# Reading the interface between a minibinder and a cyclic nucleotide-binding protein

The target is a cyclic nucleotide-binding domain-containing protein from Bacteroidales, and the chain shown may be one domain of it. The site combines a helical face of greasy and basic side chains with neighboring strands and loops that carry several acidic residues.

Target sequence: MARFNSYLDNLNLTEITDFFREKGCACHYQKEDIFIQQGTVARYAALVVSGYFKLTTTNTAGDEAVANFAFPGELITDFHCSLYGEQSEMSIIAGTDSEILKVPLKDFIAVLSPNLLNEYRSLFKMVLLRHLNIYRKSPAQRYIELCNLYPGIIKAVALKDIASYLLITPNHLSRIRRNLAAETKE

Starting minibinder, 89 residues long: MFKELYELLYKMADYADLEELFRLLRAGSKLYFFSAFPNDKKILKDLIDHLKDLRKDVKKKDPETPLVDYIQQAIDILEKKQKELDEAD

The predicted pose of the binder on its target:
Amino acid sequence: MARFNSYLDNLNLTEITDFFREKGCACHYQKEDIFIQQGTVARYAALVVSGYFKLTTTNTAGDEAVANFAFPGELITDFHCSLYGEQSEMSIIAGTDSEILKVPLKDFIAVLSPNLLNEYRSLFKMVLLRHLNIYRKSPAQRYIELCNLYPGIIKAVALKDIASYLLITPNHLSRIRRNLAAETKE
Amino acid sequence: MFKELYELLYKMADYADLEELFRLLRAGSKLYFFSAFPNDKKILKDLIDHLKDLRKDVKKKDPETPLVDYIQQAIDILEKKQKELDEAD
């Protein structure tokens, strides 16, 4: 099964998951609870156990954009901010009631291998390619591909967050979904 | 514009050492922020300033790396957009 965040395929995820299960503190997050606040220095890394998180950025007018998601079995932290003590460019927010296993960031970094360059290069390339597709493909094509990448996403993720991730309005997403449903009936 | 910027960042990744890659990752986040709010001059200026600082440090370390030129190409594209936004005022 392909992961939503494909850079994880380049990590020794079994050892990392075992670390979180052994050392992590179980924490419950309600919908919209903040794991990392944009503009702050990250203190923790976590493994998502249930629910999902969204990676967001917010402008000064308060408008929010969703850059990515993290689903069960995936990691949440700000890897760049974590290593250099800089403020996070994004918030990491629970999209629904969620459970995580949380560790101090320094302990997570100590578990990472000396091959960090390859892990970060993979993360960077994954994010860039997904964002590049915004400009190569129509919104309808991107929606279809998102559903193929993570088939349960419509049931798992709020439609407004899916629309934001696709850089379209909820009304536009609704039209795409209606048009695709009409095409399959024909 | 955004397609070309993301393609440039993708090329840059192959020439970056670890520190440079982290600064590119931050640049990618700033580029996404700008792509989500493409008329926000403050977000654009922050992205340009970040890339200029990075280019300076990269050039000081290795003047002949292709990374210097790729960063400059991205700056040129963004400064053209900045001029367009300034003129629309």

None of these binders has been made or assayed, so every structure and every effect on binding is a computed prediction. Each mutant is compared with the parent sequence, meaning the best design up to that point. Swap positions always refer to the binder.

## The helical face and its neighboring loops

What happens if we swap Y to S at position 10, in the binder's first helix? The change is predicted to be neutral, and the parent sequence stays. The tyrosine lies against the target's K125, L128 and L129, whereas serine only grazes K125 and L128. The binder's K3 also loses touch with target Y135. Apparently a large side chain can sit at the interface without being essential to it.

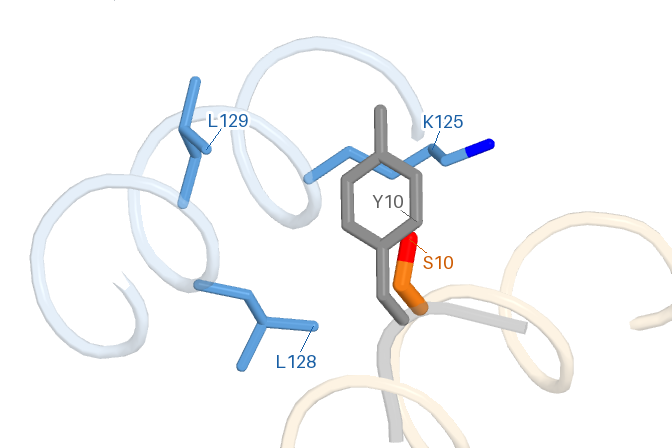
Y to S at position 10, with the old side chain in gray, the new one in orange, and target K125, L128 and L129 in blue. Each close-up shows one of several predicted models, with close polar atoms joined by dashes; a bond that most other predictions lack is treated as absent in the text.

What about F to Y at position 22 together with S to T at position 29, both in the second helix? Predicted binding is about the same, and neither swap is kept. The phenylalanine rests among the target's H80, L83, Y84 and Y120. Tyrosine gives up L83, Y120 and a backbone hydrogen bond to H80, but meets C81 and hydrogen-bonds to E86. Threonine keeps the serine's contact with target E89 and adds M90. Gains and losses may simply cancel.

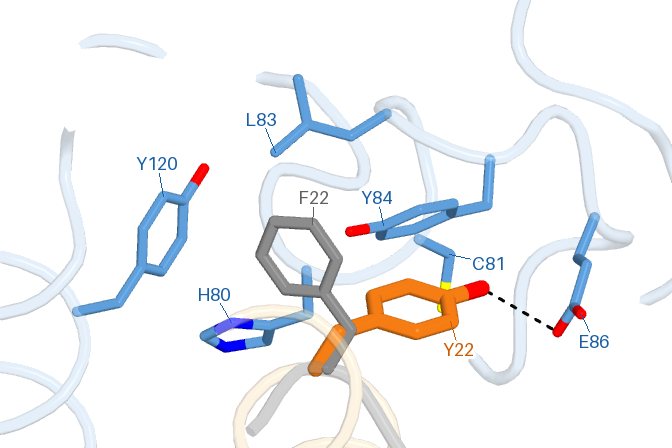
F to Y at position 22, with target H80, C81, L83, Y84, E86 and Y120.

How does Y to Q at position 6 fare? It is predicted to be deleterious, so tyrosine stays. From the first helix, the ring spans the target's L128, H131, L132 and Y135. Glutamine no longer reaches L128, and contacts elsewhere slip, including that of binder L9 with target F124. A flexible, polar amide probably covers this largely hydrophobic patch less well than a ring does.

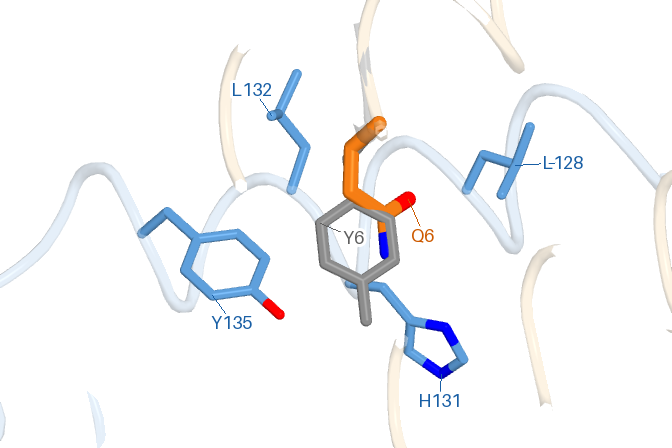
Y to Q at position 6, beside target L128, H131, L132 and Y135.

What would you expect from L to M at position 25, midway along the second helix? Predicted binding is far stronger, and this mutant becomes the parent sequence. The contacts do not explain the gain: leucine touches the target's L123 and F124, methionine in this model touches only F124, and some packing elsewhere is lost. An unbranched, flexible chain might settle more comfortably here, but that is conjecture.

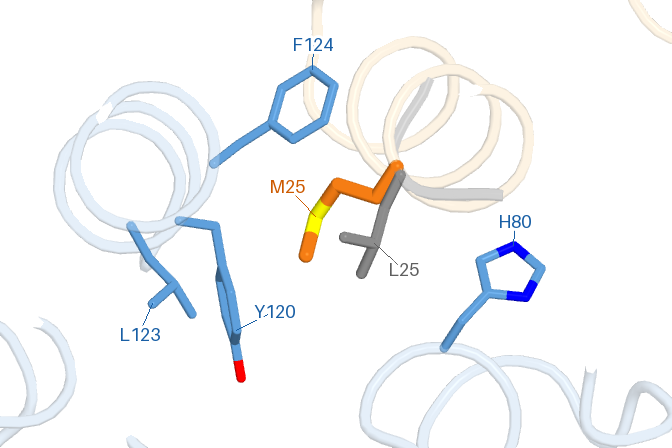
L to M at position 25, with target H80, Y120, L123 and F124.

Back on the first helix, what does Y to L at position 10 do? The swap is predicted to be harmless, though it is not carried forward. Leucine covers the same target residues as tyrosine, namely K125, L128 and L129. Nearby, binder K3 shifts from target Y135 toward L132 and R136, and binder E7 loses its salt bridge to R136. As with serine, the ring seems dispensable.

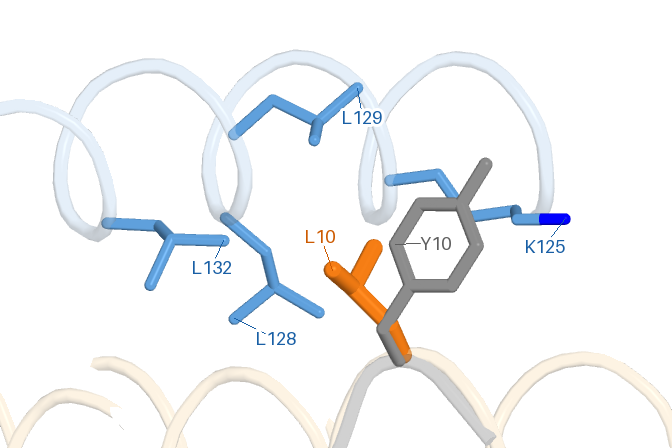
Y to L at position 10, near target K125, L128, L129 and L132.

## The strands and the binder's second helix

Suppose we pair L to A at position 24 with F to Y at position 37: what follows? The pair is predicted to destabilize the complex and is set aside. Alanine still touches the target's F124, though it offers less greasy surface than leucine. In the loop after the second helix, tyrosine hydrogen-bonds to the backbone of target N59 and D63 and meets T58, but loses the phenylalanine's packing against T57, E64 and A65. Either swap could be responsible, and new hydrogen bonds evidently guarantee nothing.

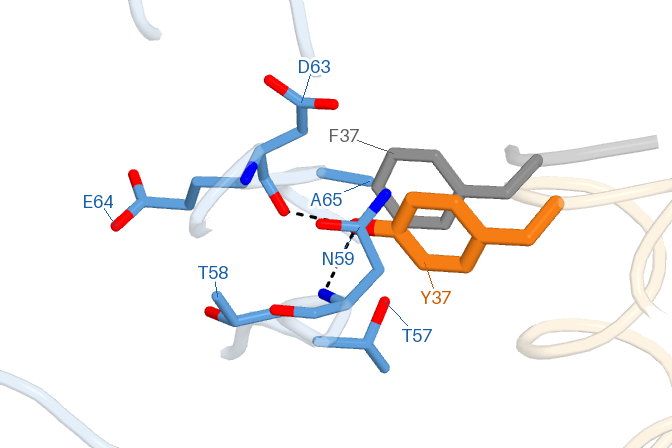
F to Y at position 37, with target T57, T58, N59, D63, E64 and A65.

And F to T at position 22 combined with F to R at position 33? Together they are predicted to be beneficial, and both join M25 in the parent sequence. Threonine retains only target Y120 from the old ring's partners. At position 33, phenylalanine lies across the target's T57, T58 and N59, while arginine leans on T57 and hydrogen-bonds to the backbone of T58. Binder L18, Y32 and F37 also gain packing. A long polar side chain may suit this polar strand, but we cannot credit either swap alone.

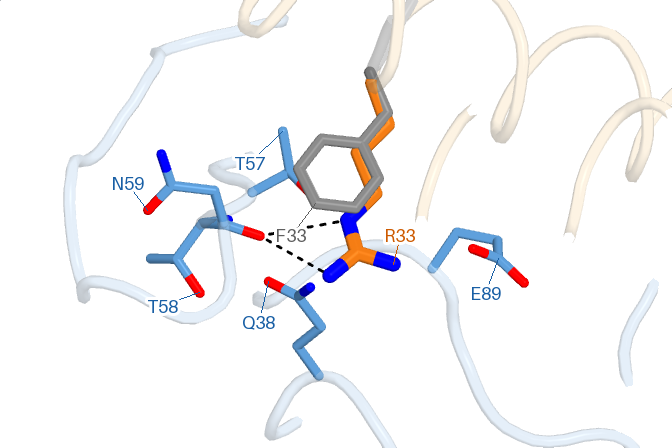
F to R at position 33, with target Q38, T57, T58, N59 and E89.

What comes of D to S at position 17 plus M to F at position 25? Predicted binding is weaker, so the parent sequence stands. Loop position 17 only brushes the target's L117 with either residue. In the current parent sequence, M25 nestles among target H80, Y120, L123 and F124. Phenylalanine loses H80, and binder L21 parts from target L117. A rigid ring fitting poorly is the likelier cause, although the other swap cannot be ruled out.

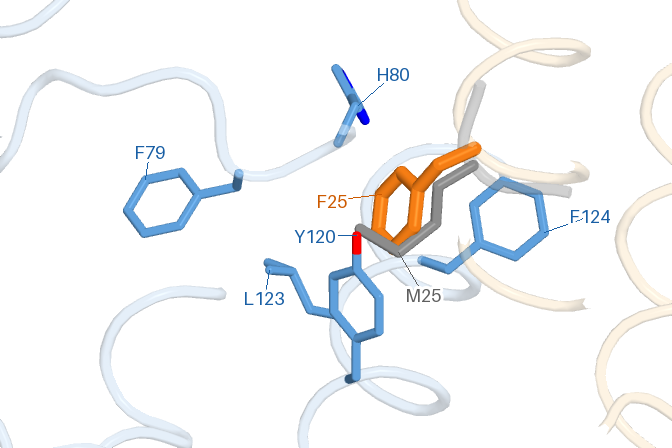
M to F at position 25, among target F79, H80, Y120, L123 and F124.

At the start of the second helix, how does L to W at position 18 turn out? This swap is predicted to be harmful and is dropped. Leucine sits against the target's L116 and L117. Tryptophan leaves L116 and spreads over F79, P114, L117 and Y120, while binder R33 gains a hydrogen bond to target T57 and a salt bridge to E89. These contacts do not account for the result, though the bulky ring may fit only with strain.

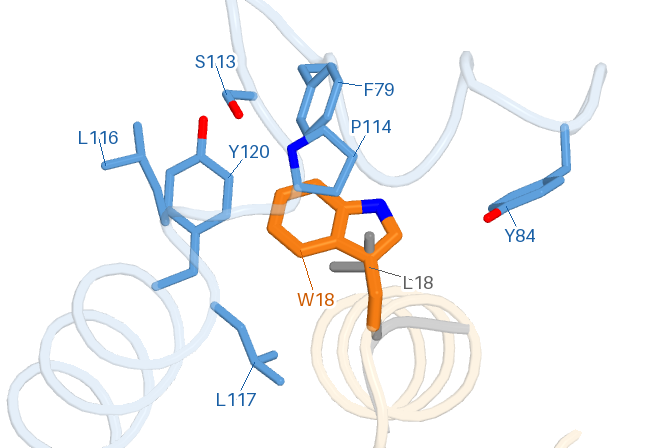
L to W at position 18, with target residues including F79, P114, L116, L117 and Y120.

Toward the other end of that helix, what of Y to F at position 32 with R to K at position 33? Predicted binding hardly moves, and the parent sequence is retained. Phenylalanine lacks the tyrosine's hydrogen bond to the backbone of target V66, yet keeps T57, A67, M90 and H131 and adds packing with A65 and V66. Lysine reproduces the arginine's contacts with target T57 and T58. The hydroxyl at position 32 looks optional.

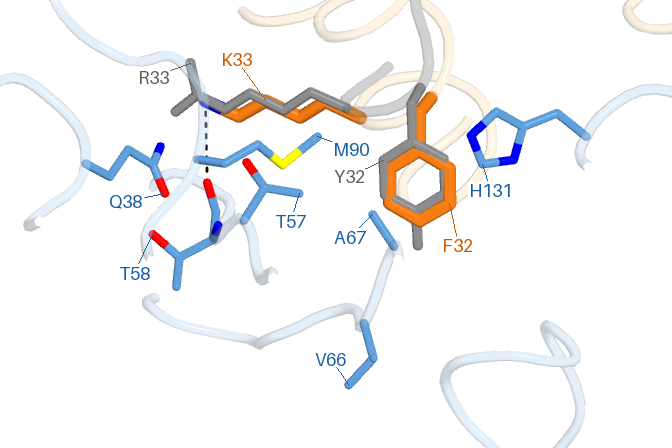
Y to F at position 32 and R to K at position 33, with target residues including T57, T58, V66, A67, M90 and H131.

What if Y to F at position 10 accompanies Y to N at position 32? This mutant is predicted to bind more weakly and is not kept. Phenylalanine preserves the contacts with target K125, L128 and L129. Asparagine touches and hydrogen-bonds to the target's H131 but abandons T57, V66, A67 and M90. Since position 10 tolerates both serine and leucine, the lost ring at position 32 is the probable cause.

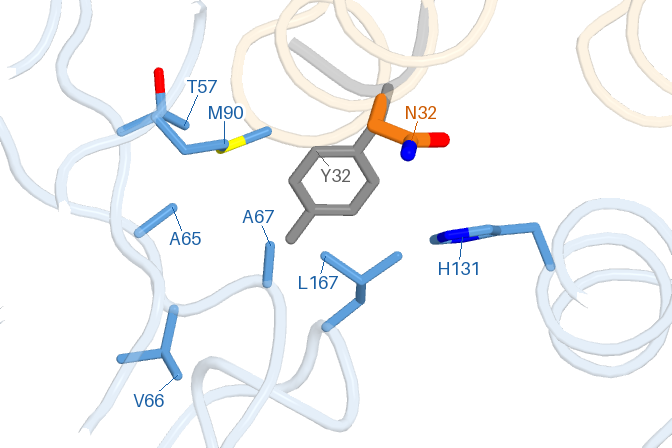
Y to N at position 32, with target residues including T57, V66, A67, M90 and H131.

## The charged borders of the site

How does the complex respond to A to W at position 13 along with I to Q at position 43? Predicted binding is far weaker, and both swaps are discarded. The first-helix alanine tucks against the target's F124 and K125, its backbone hydrogen-bonded to R121. Tryptophan touches the same residues, but that bond disappears, as does the salt bridge from binder D14 to target K125. In the third helix, isoleucine rests on target N59, which glutamine only skims. Bulk at position 13 plausibly wedges the helices apart, though the pairing leaves this unproven.

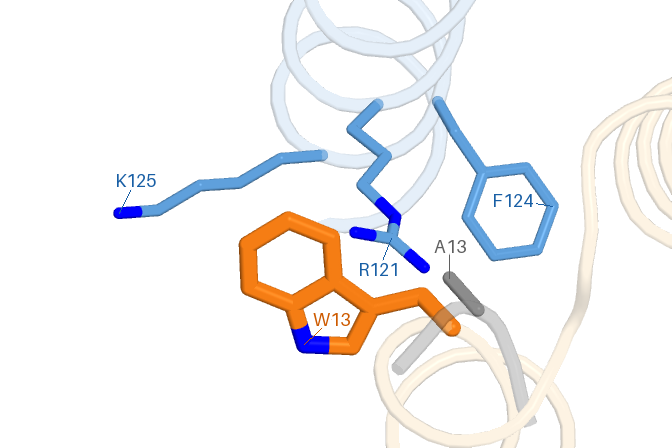
A to W at position 13, against target R121, F124 and K125.

What does a charge reversal, K to E at position 3, bring? It is predicted to be neutral, so lysine remains. Lysine touches the target's Y135 and sits near the like-charged R136. Glutamate keeps Y135, adds L132 and forms a salt bridge with R136. That looks attractive, but at the edge of an interface water may screen such a pair until it is worth little.

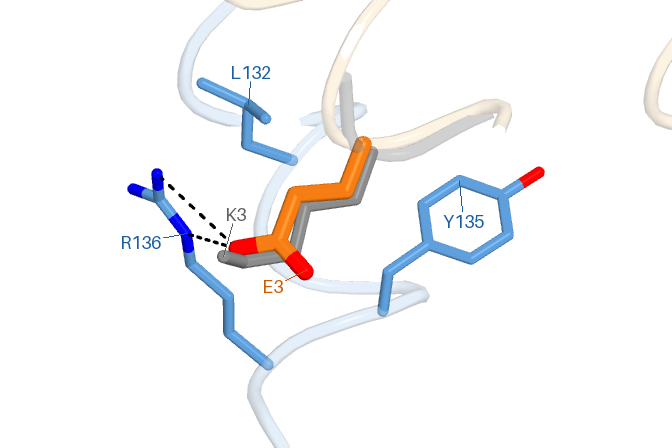
K to E at position 3, with target L132, Y135 and R136.

Where does R to K at position 26, joined by Y to F at position 32, leave us? Predicted binding is essentially unchanged, and the parent sequence holds. Like arginine, lysine forms salt bridges with the target's E86 and E89 and hydrogen-bonds to the backbone of Q87. Phenylalanine again keeps the ring's packing without the bond to target V66. Each swap appears to preserve the chemistry its position uses.

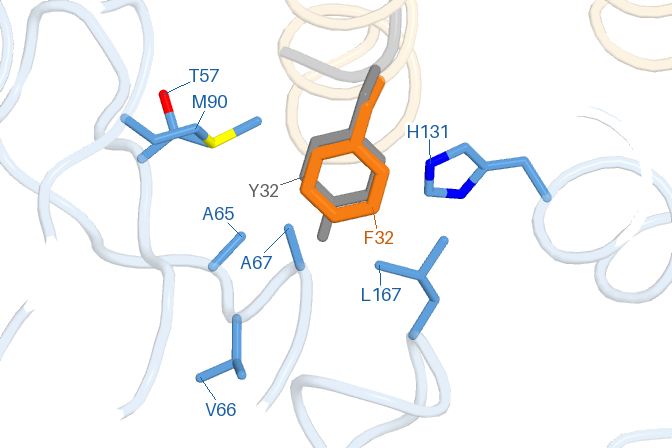
Y to F at position 32, with target residues including T57, V66, A67, M90 and H131.

What is the effect of E to Y at position 7, in the first helix? The swap is predicted to be harmless but is not adopted. Glutamate lies against the target's L132 and pairs with R136, whereas tyrosine loses the salt bridge and scarcely reaches L132. This again suggests that pairing with R136 contributes little.

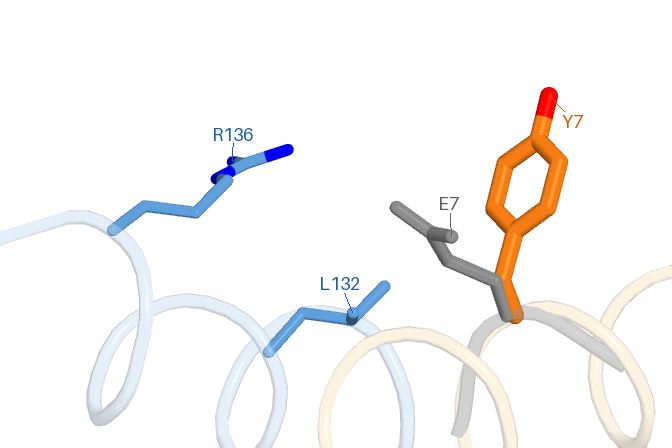
E to Y at position 7, near target L132 and R136.

And how about E to I at position 7? The prediction is neutral, and glutamate stays. Isoleucine maintains the contact with target L132 but cannot form the salt bridge to R136. With acidic, aromatic and branched side chains all faring alike, this position seems permissive.

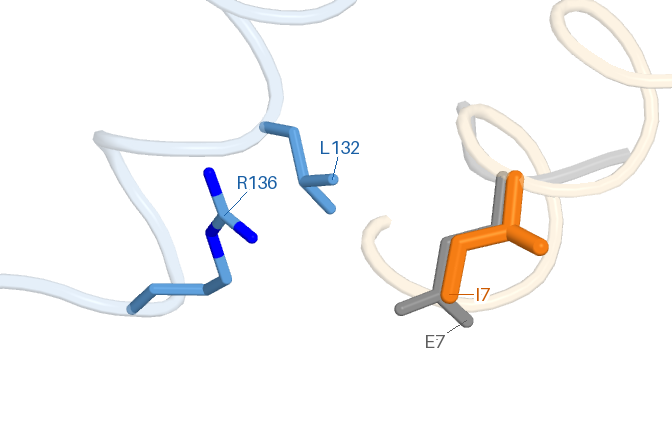
E to I at position 7, near target L132 and R136.

## The whole interface

The best design overall carries F to T at position 22, L to M at position 25 and F to R at position 33. Its predicted binding is far stronger than that of the starting design, and its interface is modelled with confidence.

Final sequence: MFKELYELLYKMADYADLEELTRLMRAGSKLYRFSAFPNDKKILKDLIDHLKDLRKDVKKKDPETPLVDYIQQAIDILEKKQKELDEAD

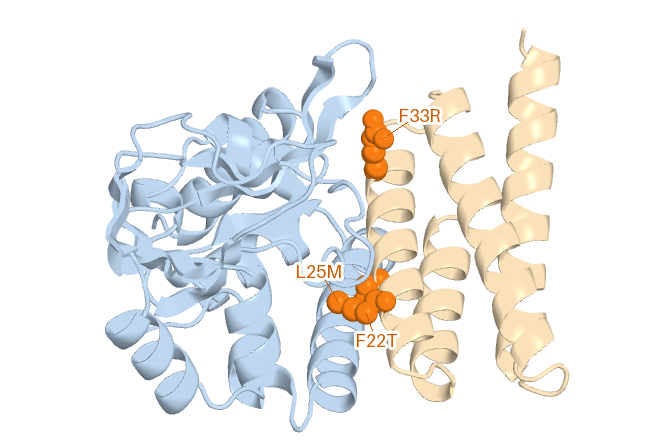
The final complex, with the target in pale blue, the binder in pale orange, and side chains that differ from the start as orange spheres.

So what does this target want from a binder? Most clearly, the predictions favor methionine at position 25, lying against the target's H80, Y120, L123 and F124. Along the same helical face they favor tyrosine over glutamine at position 6 and leucine over tryptophan at position 18. Paired swaps suggest, less firmly, a small residue at position 13, an aromatic ring at position 32, and threonine at position 22 alongside a long basic residue at position 33. Either arginine or lysine at position 26 complements the target's acidic loop.

The predictions disfavor tryptophan at position 18, and probably bulky rings at positions 13 and 25 and a short polar residue at position 32. They also count against combining alanine at position 24 with tyrosine at position 37. Positions 3, 7 and 10 accept every swap tried, and salt bridges to the target's R136 make little predicted difference. On this surface, the predictions favor side chains that fit the available space over those that merely add contacts.